Side-chain replacements in a minibinder against a MarR-type protein

A lone histidine sits among the leucines and isoleucines of a mostly helical site on the target, an HTH marR-type domain-containing protein from the Terrabacteria group. The binder is a 64-residue minibinder that lays two helices across this site. All structures and binding outcomes here are computed predictions, and none is measured in an experiment.

Target sequence: MTSTDPSDLASDLLALHGRIRRTTLVGKSDEVTASQTAALGRLVRDGATTTADLARAEGVRPQSMGATIQVLVDLGFVDREQDPTDGRRTIVSATPAGRAAREDSLRSRTRMLAERLAALDPDDRAVLARSFAILRPLVES

Starting binder: SMRDFMIMLAEMIRWLIRLLPYMEREAQEQGSSEEERDAREIIRKLIRILARLLRELEEEAARQ

Here is the predicted structure of the unmutated complex.
């Protein structure tokens, strides 16, 4: 599990950062860009749901999730419609464009980071690989 | 984007800087093995690598 391939290192770094962000006090999940990515990702992964349930799942206030959803709707990545069984509830779902953007964004970030890591000396990439092995258990416990 | 990477690196560096004093305090209280000392040194090297990468990205952004 100690690959020094730049693409593997990029994936590991992004995963480690995501876990740190979800489990520690460094960087809250209420950043607009981070909230957009998380909300869209959950909608793509888990399907349509209400804004209230999405806020609960992401651990944010309903008002914050409402603002995040509005930005995604404006971008064309999310649809919002009234629940046909309860007009007081709003159902949100990812559009085909939102699904494509989520997949393209993740792949693009990994590729861009891998390019930066490939410019490091092999010794530095080995340090990254060893450090991720040390750090991963710390953020998972 | 490049800004997103810079934010990520800064967050990682900030977290690691807070982690290292905690590890050193634990080593002083319990004694430390060679493996634990090596692990702390690896984390110090990681911080230096990430800081250098962040500086390079900042310099690249400034040329824009």
């Amino acid at each position: 599990m100690t690959s020094t391939d730049p693409s593997d290192l990029a994936s590991d770094l992004l995963a480690l950062h995501g876990r740190i962000r979800r489990t520690t006090l460094v960087g809250k999940s209420d950043e607009v860009t981070a909230s957009q990515t998380a909300a869209l990702g959950r909608l793509v992964r888990d399907g349509a749901t209400t804004t209230a349930d999405l806020a609960r799942a992401e651990g944010v206030r309903p008002q914050s999730m409402g603002a995040t959803i509005q930005v995604l709707v404006d971008l064309g990545f999310v649809d919002r419609e009234q629940d046909p069984t309860d007009g007081r509830r709003t159902i949100v779902s990812a559009t085909p464009a939102g699904r494509a953007a989520r997949e393209d964004s993740l792949r693009s970030r990994t590729r861009m980071l891998a390019e930066r890591l490939a410019a490091l000396d092999p010794d530095d990439r080995a340090v990254l690989a060893r450090s991720f092995a040390i750090l991963r258990p710390l953020v998972e416990s | 984007s490049m800004r997103d990477f810079m934010i990520m690196l800064a967050e990682m560096i900030r977290w690691l800087i807070r982690l290292l004093p905690y590890m050193e305090r634990e080593a002083q209280e319990q004694g430390s093995s060679e493996e634990e000392r090596d692990a702390r040194e690896i984390i110090r090297k990681l911080i230096r690598i990430l800081a250098r990468l962040l500086r390079e990205l900042e310099e690249e952004a400034a040329r824009q």

Every replacement is made in the binder. Each variant is compared with the parent sequence, meaning the best design up to that point.

1. L to K at position 46 replaces a helix 2 leucine that rests against target L128 and S131. The resulting complex is predicted to be looser than with the parent sequence, so leucine stays. The variant has no reliable placement on the target, plausibly because a charged amine is costly to bury beside a leucine.

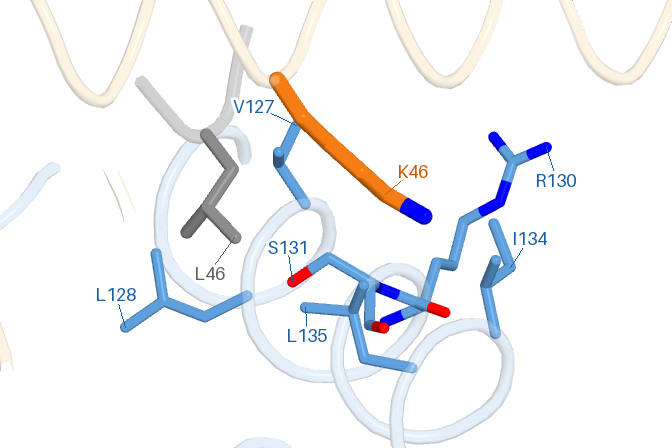
L to K at position 46, overlaid on the parent pose, with the old side chain gray, the new one orange, and target residues including L128 and S131 blue. Each close-up shows one of several predicted models, with close polar atoms joined by dashes; only those that persist from model to model count as bonds in the text.

2. A to D at position 39 changes a helix 2 alanine that touches target I134. This variant is expected to surpass the parent sequence in binding, and it becomes the new parent. D39 still meets I134, which binder I43 now reaches too. Attraction to nearby target R130 may help, though no salt bridge appears.

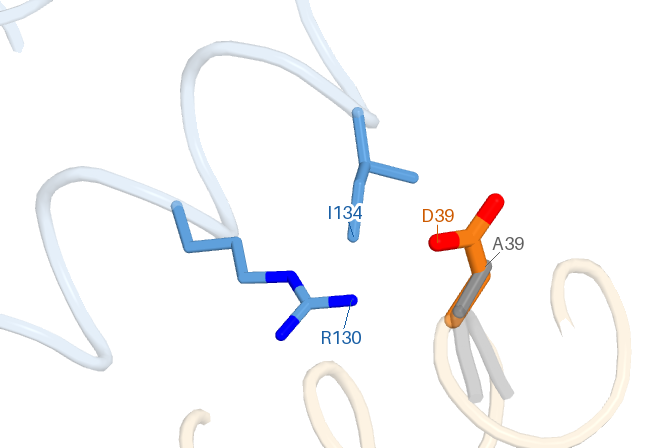
A to D at position 39, beside target R130 and I134.

3. L to Y at position 53 enlarges a helix 2 residue that grazes target L117 and L120. The replacement is predicted to be detrimental to binding and is dropped. Y53 leans on target R116, while binder M8 loses target L113 and binder I49 loses target L120. The bulky ring may push neighboring surfaces apart.

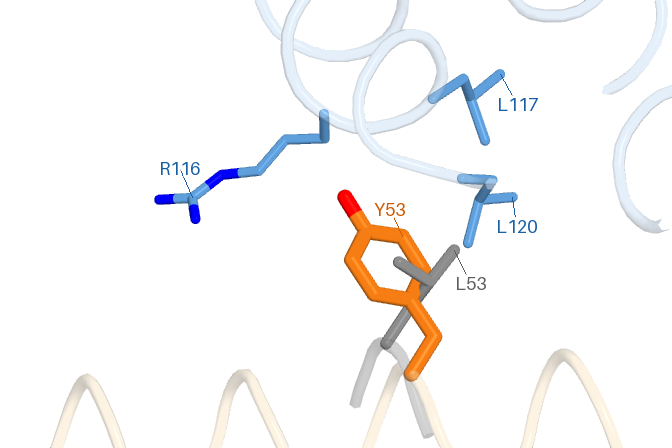
L to Y at position 53, with target R116, L117 and L120.

4. I to R at position 42 alters a helix 2 residue lying against target R130, S131 and I134. Affinity is estimated to be far lower than that of the parent sequence, which is retained. No dependable bound structure emerges. Arginine probably gives up nonpolar packing while bringing a like charge close to R130.

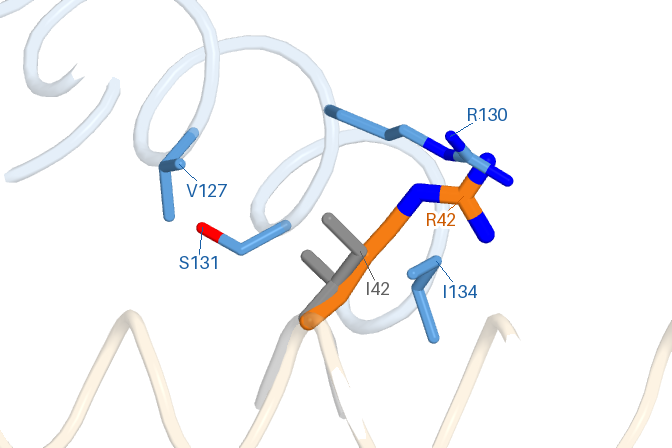
I to R at position 42, overlaid on the parent pose near target R130, S131 and I134.

5. S to T at position 1, L to I at position 16 and E to T at position 60 come together. Binder S1, at the chain's start, brushes target M112; binder L16, in helix 1, contacts target L135; and binder E60, in helix 2, forms a salt bridge with target R116. The set is predicted to render the binder far less potent at binding and is discarded. Its position on the target is uncertain. A lost salt bridge or added beta-branching in the helices could be responsible, but the effects cannot be separated.

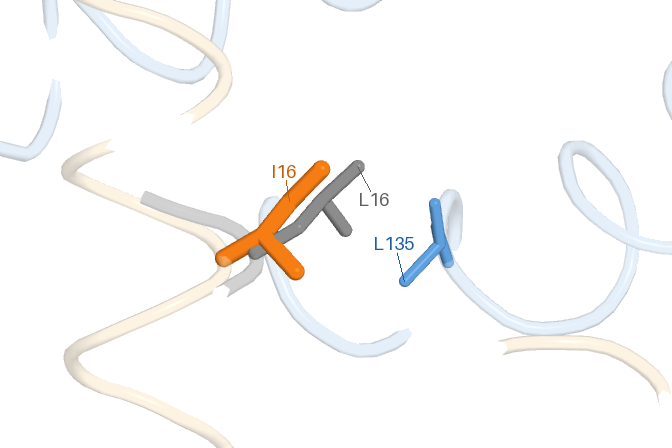
L to I at position 16, overlaid on the parent pose beside target L135.

6. M to T at position 8 shortens a helix 1 residue nestled among target L13, H17 and L113. According to the prediction, this variant binds far worse than the parent sequence, so methionine remains. No trustworthy contacts can be read. Threonine is probably too short and polar to fill the space.

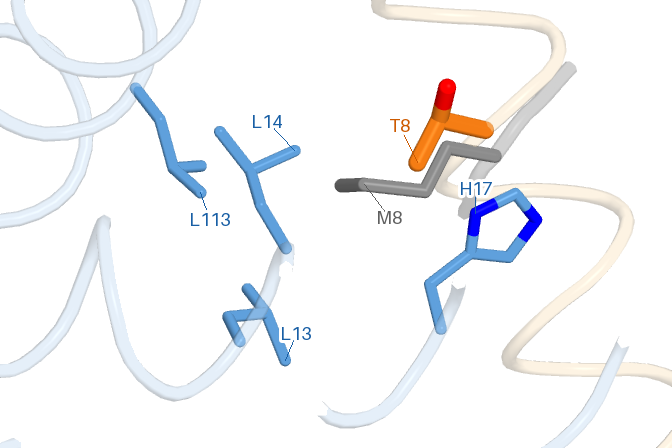
M to T at position 8, among target L13, L14, H17 and L113.

7. S to K at position 1 changes the terminal serine that skims target M112. The modelled complex is about as tight as with the parent sequence, which stands. K1 also only skims M112, suggesting that this end contributes little to the interface.

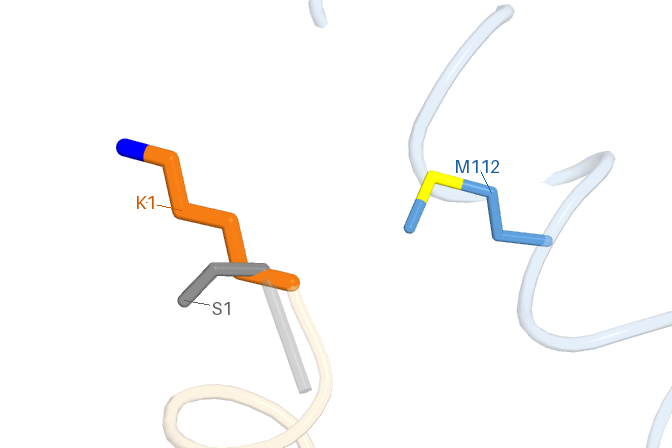
S to K at position 1, next to target M112.

8. M to N at position 8 puts an amide where methionine meets target L13, H17 and L113. The variant is expected to fall far short of the parent sequence in binding and is set aside. It finds no convincing bound arrangement. Asparagine is not beta-branched, so the fault it shares with threonine is likely polarity and short reach.

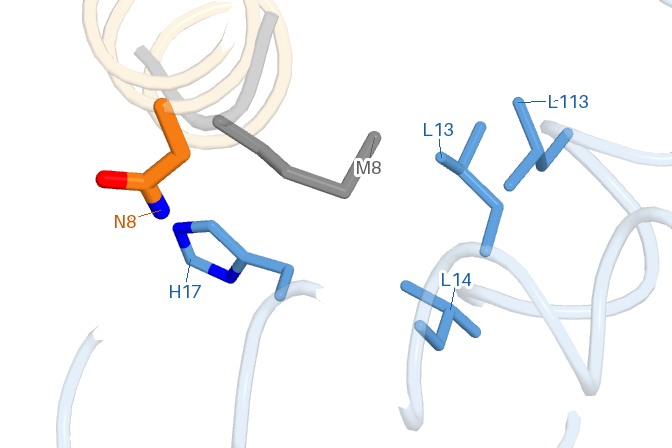
M to N at position 8, overlaid on the parent pose with target L13, H17 and L113.

9. L to F at position 46 replaces a leucine that, in the current parent, rests on target S131. The replacement is computed to be beneficial for binding and is carried forward. F46 contacts target L128, S131, F132 and L135. The ring appears to fill a hydrophobic pocket more fully than leucine, a reading that also fits the lysine result.

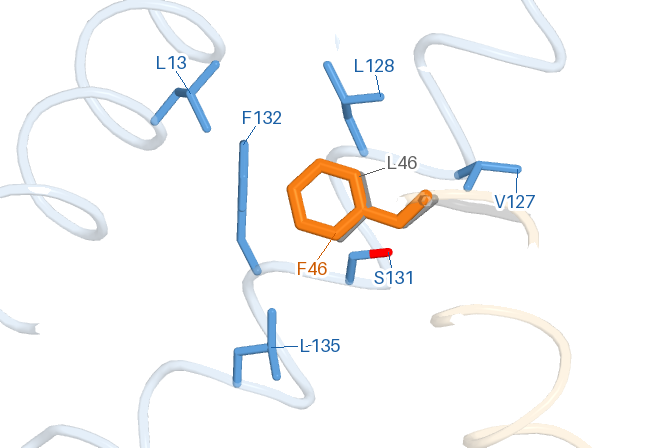
L to F at position 46, with target L128, S131, F132 and L135.

10. D to T at position 39 exchanges the aspartate lying on target I134. Estimated affinity is far lower than that of the parent sequence, so aspartate stays. The binder cannot be placed with confidence. Lost charge seems an incomplete explanation, since alanine supports an interface here; threonine's branched shape may also fit poorly.

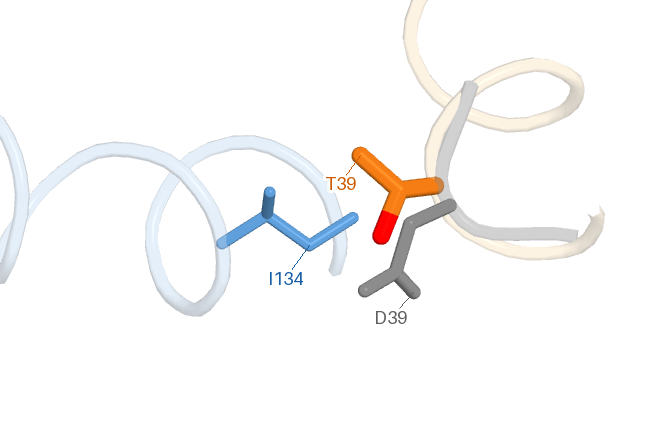
D to T at position 39, overlaid on the parent pose beside target I134.

11. F to L at position 5 removes a helix 1 ring that covers target R109, M112 and L113. This is predicted to leave the binder about equally potent at binding, and the parent sequence is unchanged. L5 keeps M112 and L113 but not R109, so a smaller hydrophobic side chain seems sufficient.

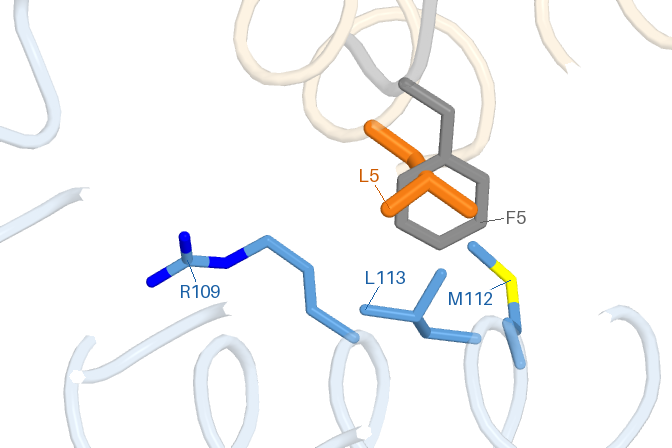
F to L at position 5, facing target R109, M112 and L113.

12. M to I at position 2 changes a helix 1 residue with no consistent target contact. According to the prediction, the variant binds much like the parent sequence, and it is not adopted. I2 grazes target R116 and binder M12 picks up target L13, additions that seem too minor to matter.

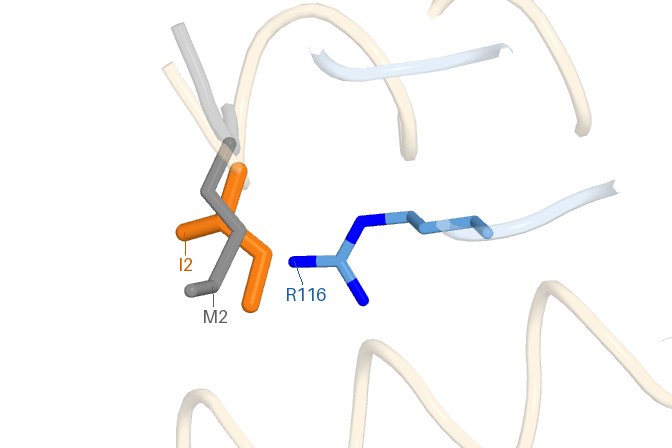
M to I at position 2, near target R116.

13. M to T at position 12 shortens a helix 1 residue set against target L16, H17 and I20. The complex is predicted to be about as tight as with the parent sequence, which stays. T12 touches the same residues only lightly, while binder F46 gains target L16, perhaps offsetting the loss.

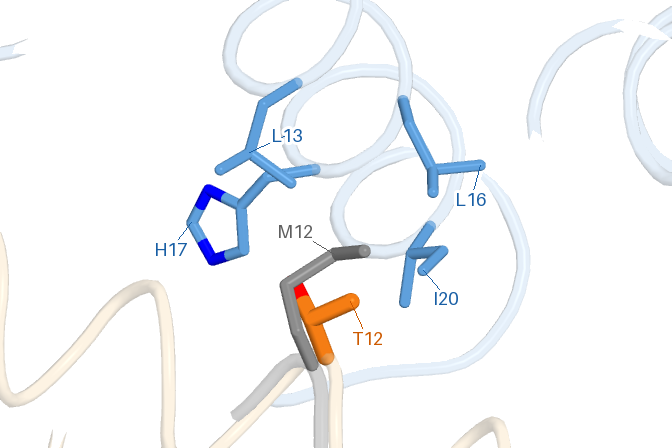
M to T at position 12, with target L13, L16, H17 and I20.

14. M to I at position 2, R to Y at position 3 and F to L at position 5 are combined in helix 1. Of the old residues, only F5 steadily engages the target, at R109, M112 and L113. The variant is expected to surpass the parent sequence in binding, and all three replacements are kept. L5 holds those contacts, I2 brushes target M112 and R116, and Y3 has no lasting partner. Binder M8 gains target L14, and binder F46 gains target L13, hinting at a subtle reseating. The replacements at positions 2 and 5 are each neutral alone and Y3 is never tested alone, so the credit belongs to the combination.

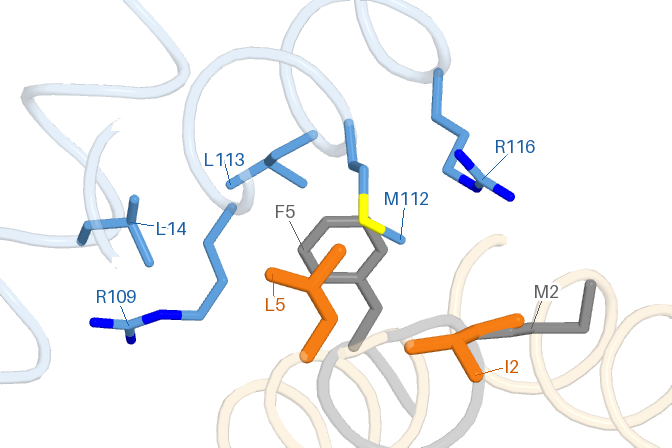
F to L at position 5 and M to I at position 2, with target L14, R109, M112, L113 and R116.

15. L to Q at position 5, R to M at position 52 and L to I at position 53 span both helices. L5 contacts target R109, M112 and L113, R52 forms a salt bridge with target D124, and L53 skims target R116, L117 and L120. The set is predicted to be detrimental to binding and is dropped. Q5 retains only M112, M52 grazes L120, and I53 grazes R116 and L117, though binder M12 gains target L13. Reduced packing and the missing salt bridge are both plausible causes.

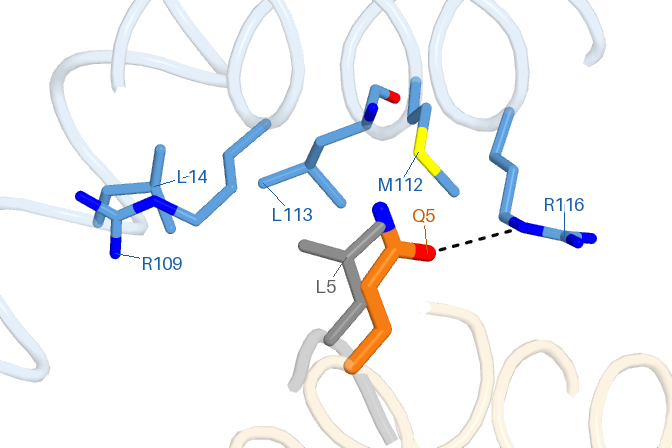
L to Q at position 5, with target R109, M112 and L113.

16. M to T at position 12 recurs in the updated parent, where methionine still meets target L16, H17 and I20. Affinity is estimated to be close to that of the parent sequence, and methionine is retained. T12 lightly touches those residues and target L13, and binder F46 again gains target L16. The same compensation may be at work.

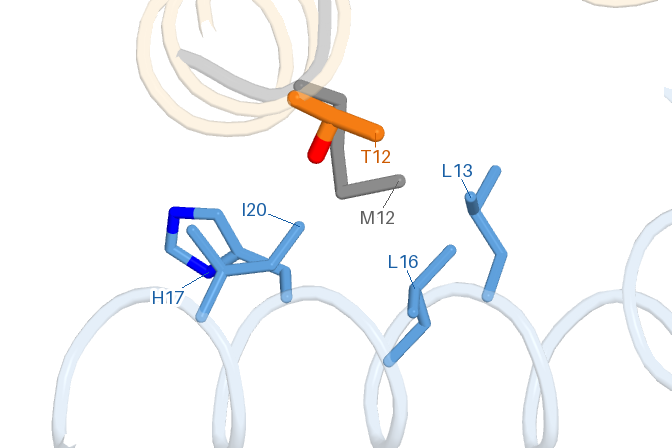
M to T at position 12, beside target L13, L16, H17 and I20.

17. L to Y at position 19, I to Q at position 43 and F to Y at position 46 are made together. In helix 1, L19 touches target L138. In helix 2, I43 meets target S131, I134 and L135, and F46 sits among target L13, L128, S131, F132 and L135. The replacements are predicted to make the binder far less potent at binding, so the parent sequence stands. No credible bound geometry results. Each adds a polar group at a largely nonpolar surface, a likely penalty, but none can be singled out.

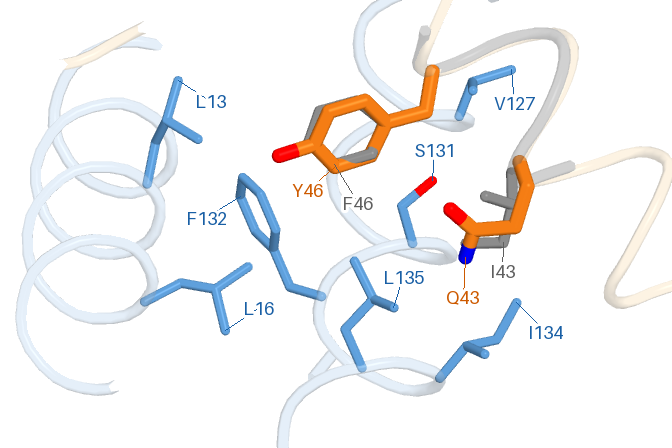
F to Y at position 46 and I to Q at position 43, overlaid on the parent pose with target L13, S131, F132, I134 and L135.

The best design overall is variant 14, predicted to bind far better than the start and modelled with a confident interface. It carries M to I at position 2, R to Y at position 3, F to L at position 5, A to D at position 39 and L to F at position 46.

Final binder: SIYDLMIMLAEMIRWLIRLLPYMEREAQEQGSSEEERDDREIIRKFIRILARLLRELEEEAARQ

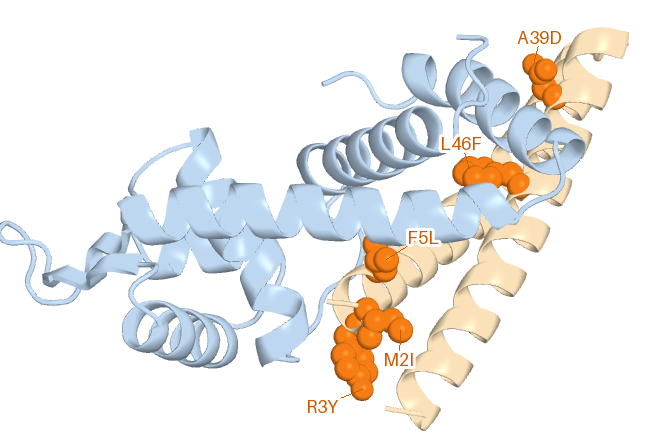
The whole final complex, with the target pale blue, the binder pale orange and side chains that differ from the start as orange spheres.

For this target, the predictions favor a broad hydrophobic face bordered by charges. On binder helix 1, they favor a long nonpolar side chain at position 8, against target L13 and H17, and leucine or phenylalanine at position 5. Position 12 accepts methionine or threonine, and I2, Y3 and L5 help as a set. On helix 2, they favor phenylalanine at position 46 for the pocket by target F132, isoleucine at position 42, and aspartate at position 39.

Binder W15, L16, L19, I43 and I49 extend the modelled nonpolar face, and binder E11, R52 and E60 pair with target R21, D124 and R116, respectively. E11 also hydrogen-bonds to target H17. None of these binder residues is varied alone, so their individual worth is unknown. The predictions disfavor positive charge at positions 42 and 46, short polar residues at position 8, threonine at position 39 and tyrosine at position 53.